A nanobody against a DUF306 domain-containing protein

Our target was a DUF306 domain-containing protein, and the site was a patch of beta strands with the loops beside them.

Target sequence: MGTGKWLRAGALGLAAVSLLAGCAGNPGSAALAGSWGSSAAGKPNLTIQSDGSFSGSDGCNRLMGKGSIDGDSISFGPIVSTRMACEGVDEWLDKAARGTVAGSTLTVYDDKGGKIGTLDKSD

Starting nanobody: EVQLVESGGGLVQPGGSLRLSCAASGFTFGSYGMSWVRQAPGKGLEWIGRINSGGNTIYNPSLKSLVTISRDNSKNTLYLQMNSLRAEDTATYYCAKNPGDSDDDFAGYSIDYWGQGTTVTVSS

Modelled complex:
């Protein structure tokens, strides 16, 4: 009687906890990896891979590069761009140097440490 | 270890032509797309274009009339032909490896390895 109850309760509880723990992998790369911003015309977006590589758009140009992830932060490094001019587009993302994630918001900073914008996680 | 070594840079007069080469090693060259990137003094990195393993090219629209990218998979060599050079084409030119061979997604535009660069100066 006691052994059967213990085995069933333990197995079910452990399985549920294991599923939740699996969703909480490496917090730095898992939190940063994914798609950010909007694919709508003129809107900035980034896709970040778990190894820190990224691609996207500042609303005008394609952006690409290889960044470094440390904790909840990414250092974007040099950004390669098509470097075209577009009227009426705020191309702030092409000045990105660092980013930090908090919840579903990626905050982006320039190379002087100034905040230049935010991107919401896209689903 | 992936290695990309550019050569053929130097001084050229306005209106001139130059062909850059990139010797590739440390990976199966014929299985990957390759890109050229440049950086003028005091400017950001500018994508020139890319060529897939089968020889199909996509260029930055602002540069496509000035450049031709080619490759010789039997020699593991990537080329950039530049014509009608102007002072604003003065830059360091980088060979780059794409992480894949796709034509129409971010893998075809992403870069995972860069060379050391070769400097082109266009001046009278």
């Amino acid at each position: 009687m006691g052994t059967g109850k213990w085995l069933r309760a333990g197995a079910l509880g452990l399985a549920a906890v294991s599923l939740l723990a699996g969703c909480a992998g490496n917090p730095g790369s898992a939190a940063l990896a994914g798609s950010w911003g909007s694919s709508a015309a003129g809107k900035p977006n980034l896709t970040i891979q778990s190894d820190g590589s990224f691609s996207g758009s500042d609303g005008c140009n394609r952006l690409m590069g290889k960044g470094s992830i440390d904790g909840d932060s990414i250092s974007f490094g040099p950004i390669v761009s098509t470097r075209m001019a577009c009227e009426g587009v705020d191309e702030w993302l092409d000045k990105a140097a660092r980013g930090t994630v908090a919840g579903s918001t990626l905050t982006v900073y320039d190379d002087k440490g100034g905040k230049i914008g935010t991107l919401d996680k896209s689903d | 270890e992936v290695q990309l070594v550019e050569s053929g840079g130097g001084l050229v007069q306005p209106g001139g032509s130059l062909r850059l080469s990139c010797a590739a090693s440390g990976f199966t060259f014929g299985s990957y797309g390759m890109s050229w990137v440049r950086q003028a003094p005091g400017k950001g990195l500018e994508w020139i274009g890319r060529i897939n393993s089968g020889g199909n090219t996509i260029y930055n629209p602002s540069l496509k009339s000035l450049v031709t990218i080619s490759r010789d998979n039997s020699k593991n060599t990537l080329y950039l032909q530049m014509n009608s050079l102007r002072a604003e084409d003065t830059a360091t030119y980088y060979c780059a490896k794409n992480p894949g061979d796709s034509d129409d997604d971010f893998a075809g535009y992403s870069i995972d390895y860069w060379g050391q660069g070769t400097t082109v100066t266009v001046s009278s």

Every structure and outcome here was computed rather than measured, by predicting the complex and assessing its interface. Numbering is sequential along each chain, without an antibody scheme.

At the start, the nanobody's framework lay against the target's P78 to M84 loop, while F106, Y109 and I111 of its third binding loop, CDR3, reached the strands. Each candidate mutated the baseline, meaning the best nanobody so far, and was compared with it.

1. With N56->T and Y109->F, the candidate was predicted to bind about as well as the baseline. Position 56, in CDR2, had no consistent contact either way. F109 rested on target R62 and M64 as tyrosine had, suggesting that the hydroxyl mattered little here, while binder F106 lost target S55. Neither mutation was kept.

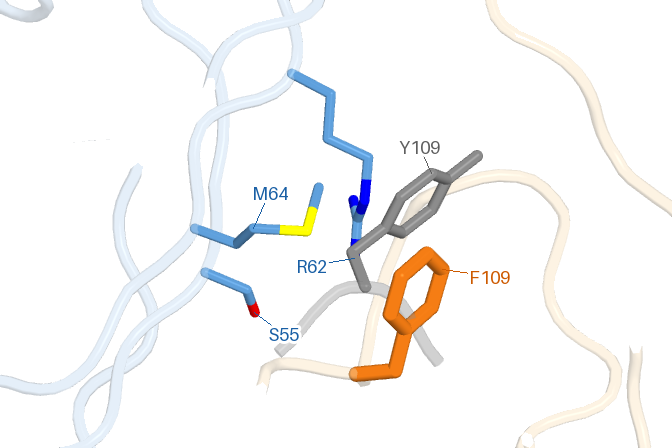
Y109->F beside target S55, R62 and M64, with the old binder overlaid on the new pose, the old side chain gray, the new one orange and target residues blue. Throughout, dashed lines are the polar contacts of just the one model drawn; the description keeps to bonds found in a majority of the models.

2. F106->Y with Y109->Q was expected to be a far weaker binder. F106 had lain against target S55, G56 and R62, and Y109 against R62 and M64, but the candidate could not be placed reliably. Both mutations added polarity, which may have spoiled that packing, though their effects could not be separated. The baseline stayed.

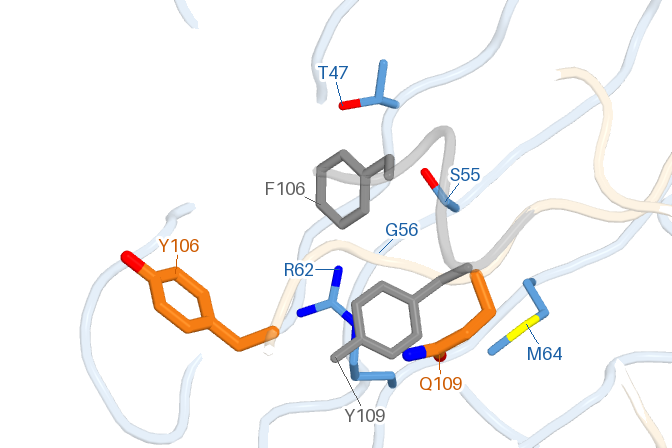
F106->Y and Y109->Q, overlaid on the earlier pose, with target T47, S55, G56, R62 and M64.

3. Y109->F with S110->A was predicted to bind better, and became the baseline. F109 kept target R62 but left M64. Serine 110 had grazed target S55 and M64, and alanine brushed S53 and F54 as well. Binder D105 gained a backbone hydrogen bond to target S55 and a salt bridge with R62, while binder F106 traded target S55 for T47. Given candidate 1, the small, nonpolar alanine seemed the likelier contributor, but it was not tested alone.

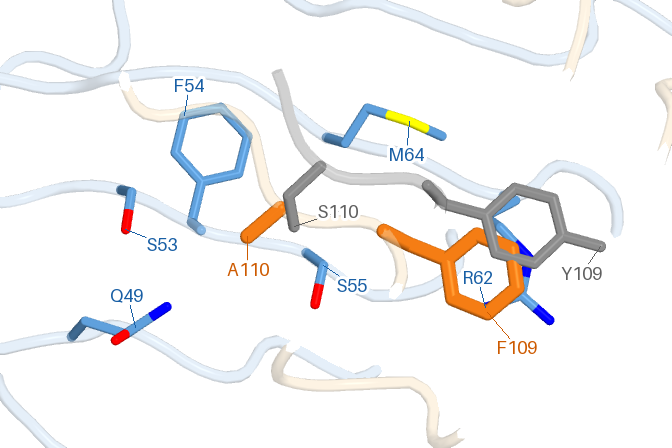
S110->A and Y109->F with target Q49, S53, F54, S55, R62 and M64.

4. I111->W was predicted to bind worse, and was dropped. Isoleucine had rested on target M64, whereas tryptophan met G65 in a shifted pose. Binder F106 gained target R62 and M64, and binder F109 gained M64, but the nanobody lost packing on target P78 and T47 and its D105 hydrogen bond to S55. The indole was probably too bulky for the earlier fit.

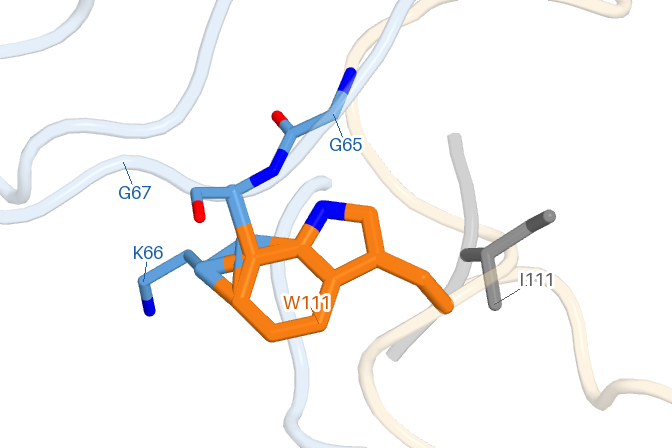
I111->W with target G65, K66 and G67, the old binder overlaid on the new pose.

5. Combining P99->K and A107->I gave a candidate expected to be a much weaker binder, and it was set aside. P99 had touched target Q49, A107 had no regular partner, and the new pose was uncertain. Losing a rigid proline or enlarging the alanine could have reshaped CDR3.

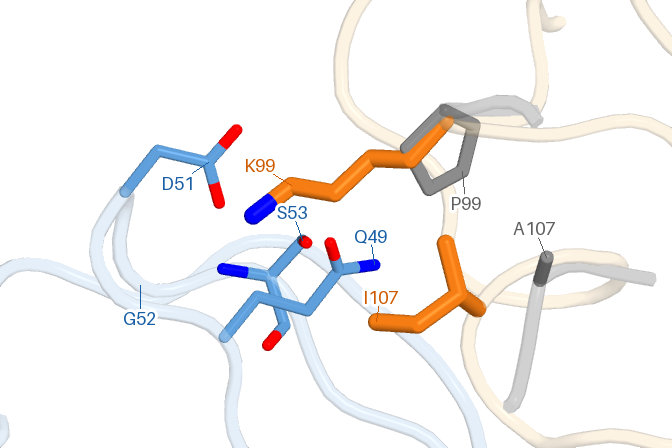
P99->K and A107->I, overlaid on the earlier pose, with target Q49, D51, G52 and S53.

6. On its own, D112->Q was predicted to bind worse. D112 had sat near target D51, so removing its negative charge might have relieved repulsion, yet no dependable pose emerged. The contacts did not explain this result, and aspartate stayed.

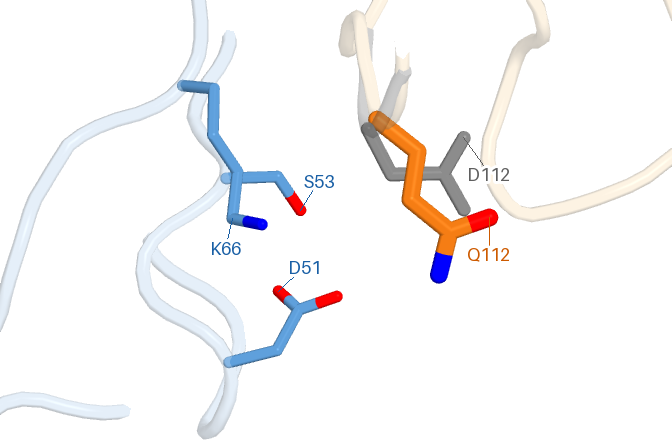
D112->Q, overlaid on the earlier pose, with target D51, S53 and K66.

7. P99->A with A110->S was expected to be a weaker binder, and was not kept. Position 99 let go of target Q49, and position 110 lost its light touch on the strands. The nanobody shifted, bringing its F106 onto target R62 and its F109 onto M64, but binder W47 left target V80, and binder D105 lost its hydrogen bond and salt bridge. Either mutation could have unseated the loop.

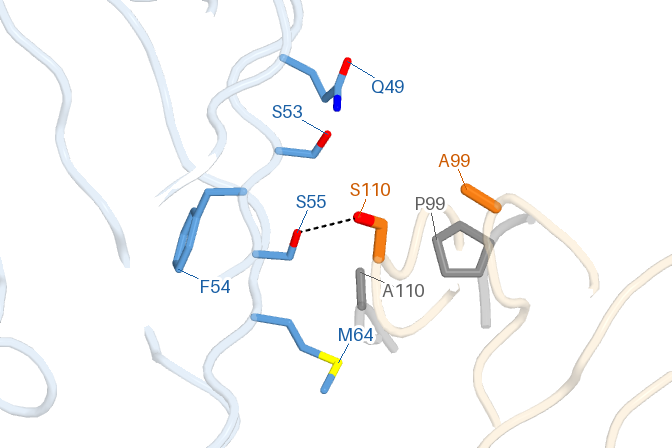
A110->S and P99->A with target Q49, S53, F54, S55 and M64.

8. The candidate carrying D105->S and D112->Q was predicted to bind far worse, leaving the baseline unchanged. D105 had bonded to target S55 and R62, and D112 had neighboured target D51; the new contacts could not be read reliably. The drop exceeded that for D112->Q alone, plausibly because neutral serine could not form the salt bridge.

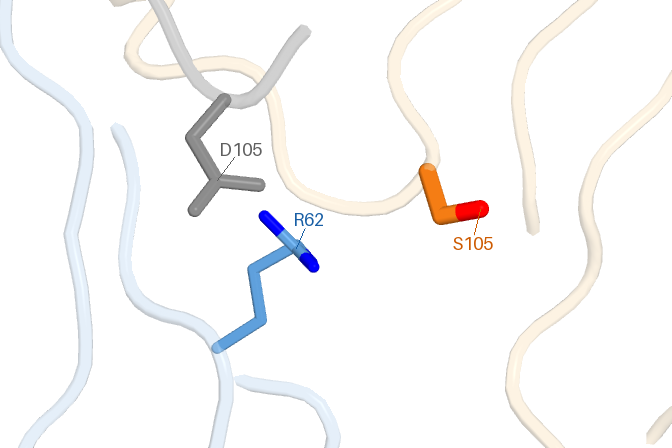
D105->S, overlaid on the earlier pose, with target R62.

9. D105->H with F109->W was expected to be a far weaker binder, and was discarded. Both old residues had engaged target R62, through charge and packing respectively, and the candidate found no convincing pose. Histidine removed the negative charge and tryptophan added bulk, and either might have been responsible.

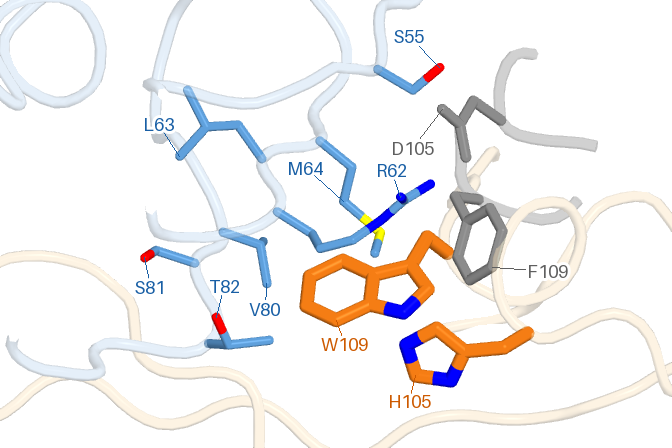
F109->W and D105->H with target S55, R62, M64 and V80 to T82.

10. With I58->S and A110->S, the nanobody was predicted to bind worse, so the baseline held. Position 58 had no lasting contact before or after. Of the target residues that A110 had brushed, serine kept only S53. As in candidate 7, the pose moved and binder D105 lost its bonds to target S55 and R62, which cast suspicion on the shared A110->S without isolating it.

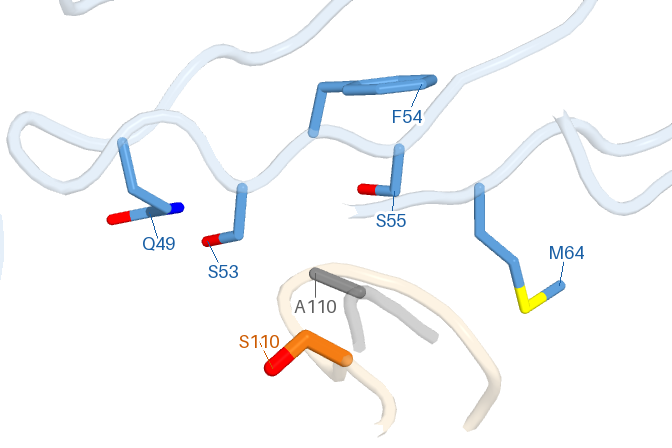
A110->S with target Q49, S53, F54, S55 and M64.

11. F106->H with I111->F was predicted to bind much worse, and was dropped. In the baseline, F106 lay on target T47 and Q49, and I111 on M64; the candidate's placement was unreliable. A ring at 111 may again have crowded the strand, though histidine could also have contributed.

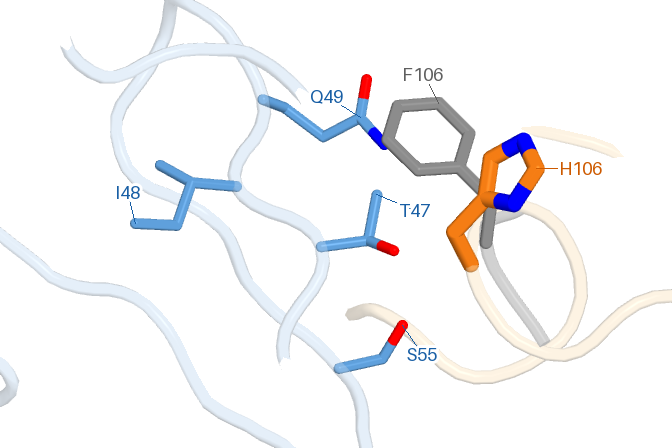
F106->H with target T47, I48, Q49 and S55.

12. S31->K and D105->E left predicted binding about the same, and neither was carried forward. Position 31, in CDR1, remained without a regular partner. E105 lacked aspartate's backbone hydrogen bond to target S55 but kept the salt bridge with R62, suggesting that charge mattered more than length.

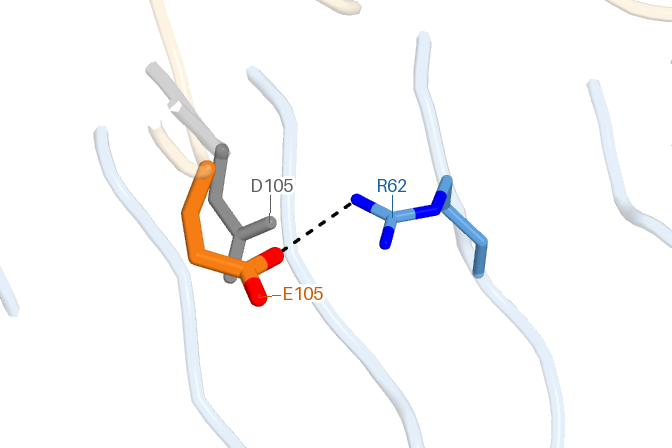
D105->E with target R62.

13. F109->M was expected to be a stronger binder, and became the baseline. Phenylalanine had touched only target R62, whereas methionine also reached M64, V80 and S81. As the pose shifted, binder F106 gained target R62, binder V37 left V80, and binder W47 left M64 and T82. The flexible, nonpolar chain probably fitted between the target's strand and loop well enough to offset those losses.

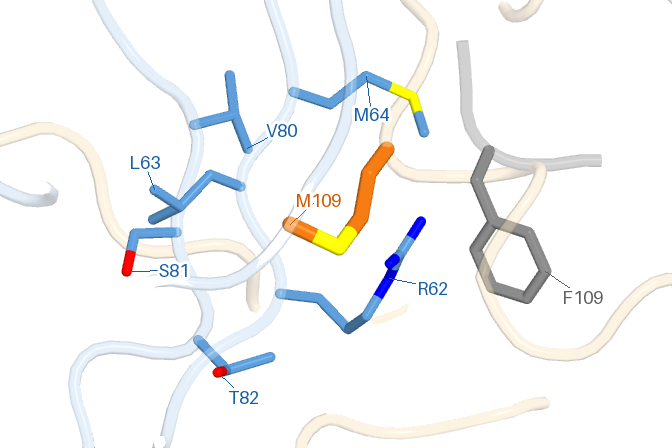
F109->M with target R62 to M64 and V80 to T82, the old binder overlaid on the new pose.

14. F106->Q with G108->S was predicted to bind better, and both mutations entered the baseline. F106 had leaned on target R62. In a shifted pose, Q106 hydrogen-bonded to target N45 and T47, made backbone hydrogen bonds with S55, and lay against S55 and G56. Binder W47 regained target T82. An amide, both donor and acceptor, plausibly suited this polar patch. Position 108 made no consistent contact either way, but replacing glycine may have stiffened the loop.

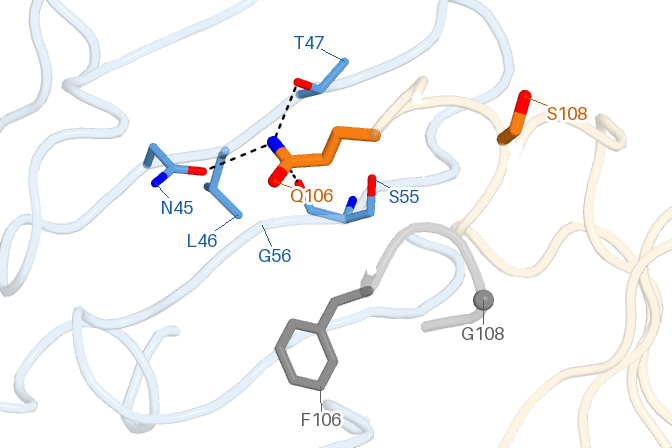
F106->Q and G108->S with target N45, L46, T47, S55 and G56, the old binder overlaid on the new pose.

15. M109->Y with Y113->I gave a candidate expected to be a stronger binder, and it became the baseline. By then M109 touched only target R62, as did the tyrosine replacing it, and position 113 had no stable contact before or after. The contacts did not explain the gain, or show which mutation supplied it.

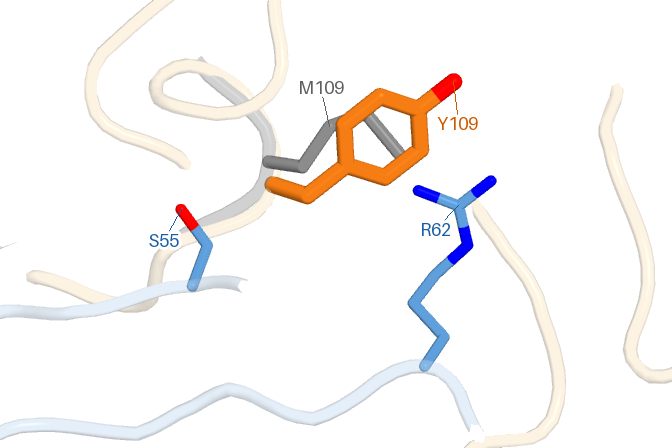
M109->Y with target S55 and R62.

Candidate 15 was the best overall, and was predicted to bind far better than the start. It carried F106->Q, G108->S, S110->A and Y113->I, with position 109 back at tyrosine, and its interface was modelled with confidence.

Final nanobody: EVQLVESGGGLVQPGGSLRLSCAASGFTFGSYGMSWVRQAPGKGLEWIGRINSGGNTIYNPSLKSLVTISRDNSKNTLYLQMNSLRAEDTATYYCAKNPGDSDDDQASYAIDIWGQGTTVTVSS

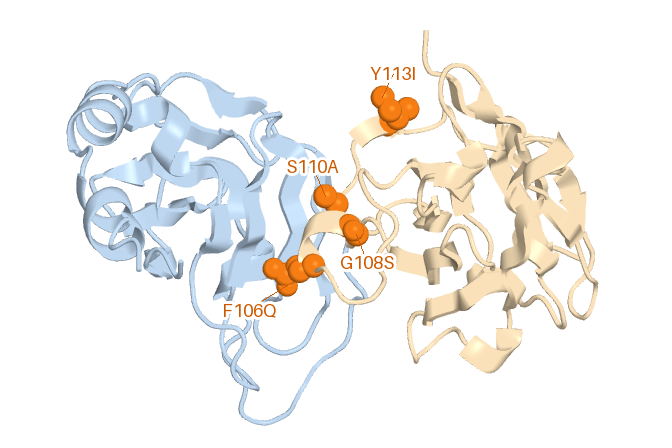
The whole final complex, with the target pale blue, the binder pale orange and side chains that differ from the start as orange spheres.

So what did this target want? The predictions favored a framework resting on the target's loop, with binder V37, L45, W47 and W114 around target V80, and the backbones of L45 and W47 bonded to that of target S81. Binder N60, E46 and P61 met target T82, R83 and M84, respectively. None of these positions was varied.

In CDR3, the predictions favored glutamine at 106 facing target N45, T47 and S55, in company with serine at 108. They favored a small alanine at 110 against target S53 and F54, and aliphatic isoleucine at 111 over M64 and G65. Position 109 called for a side chain able to lie along target R62, with methionine or tyrosine serving according to its neighbours. Either acid was accepted at 105, although its salt bridge was absent from the final interface.

The predictions argued against tryptophan at 111 and glutamine at 112. Less certainly, since these came in paired mutations, they argued against replacing P99, removing the acid at 105, returning serine to 110, or putting phenylalanine at 111.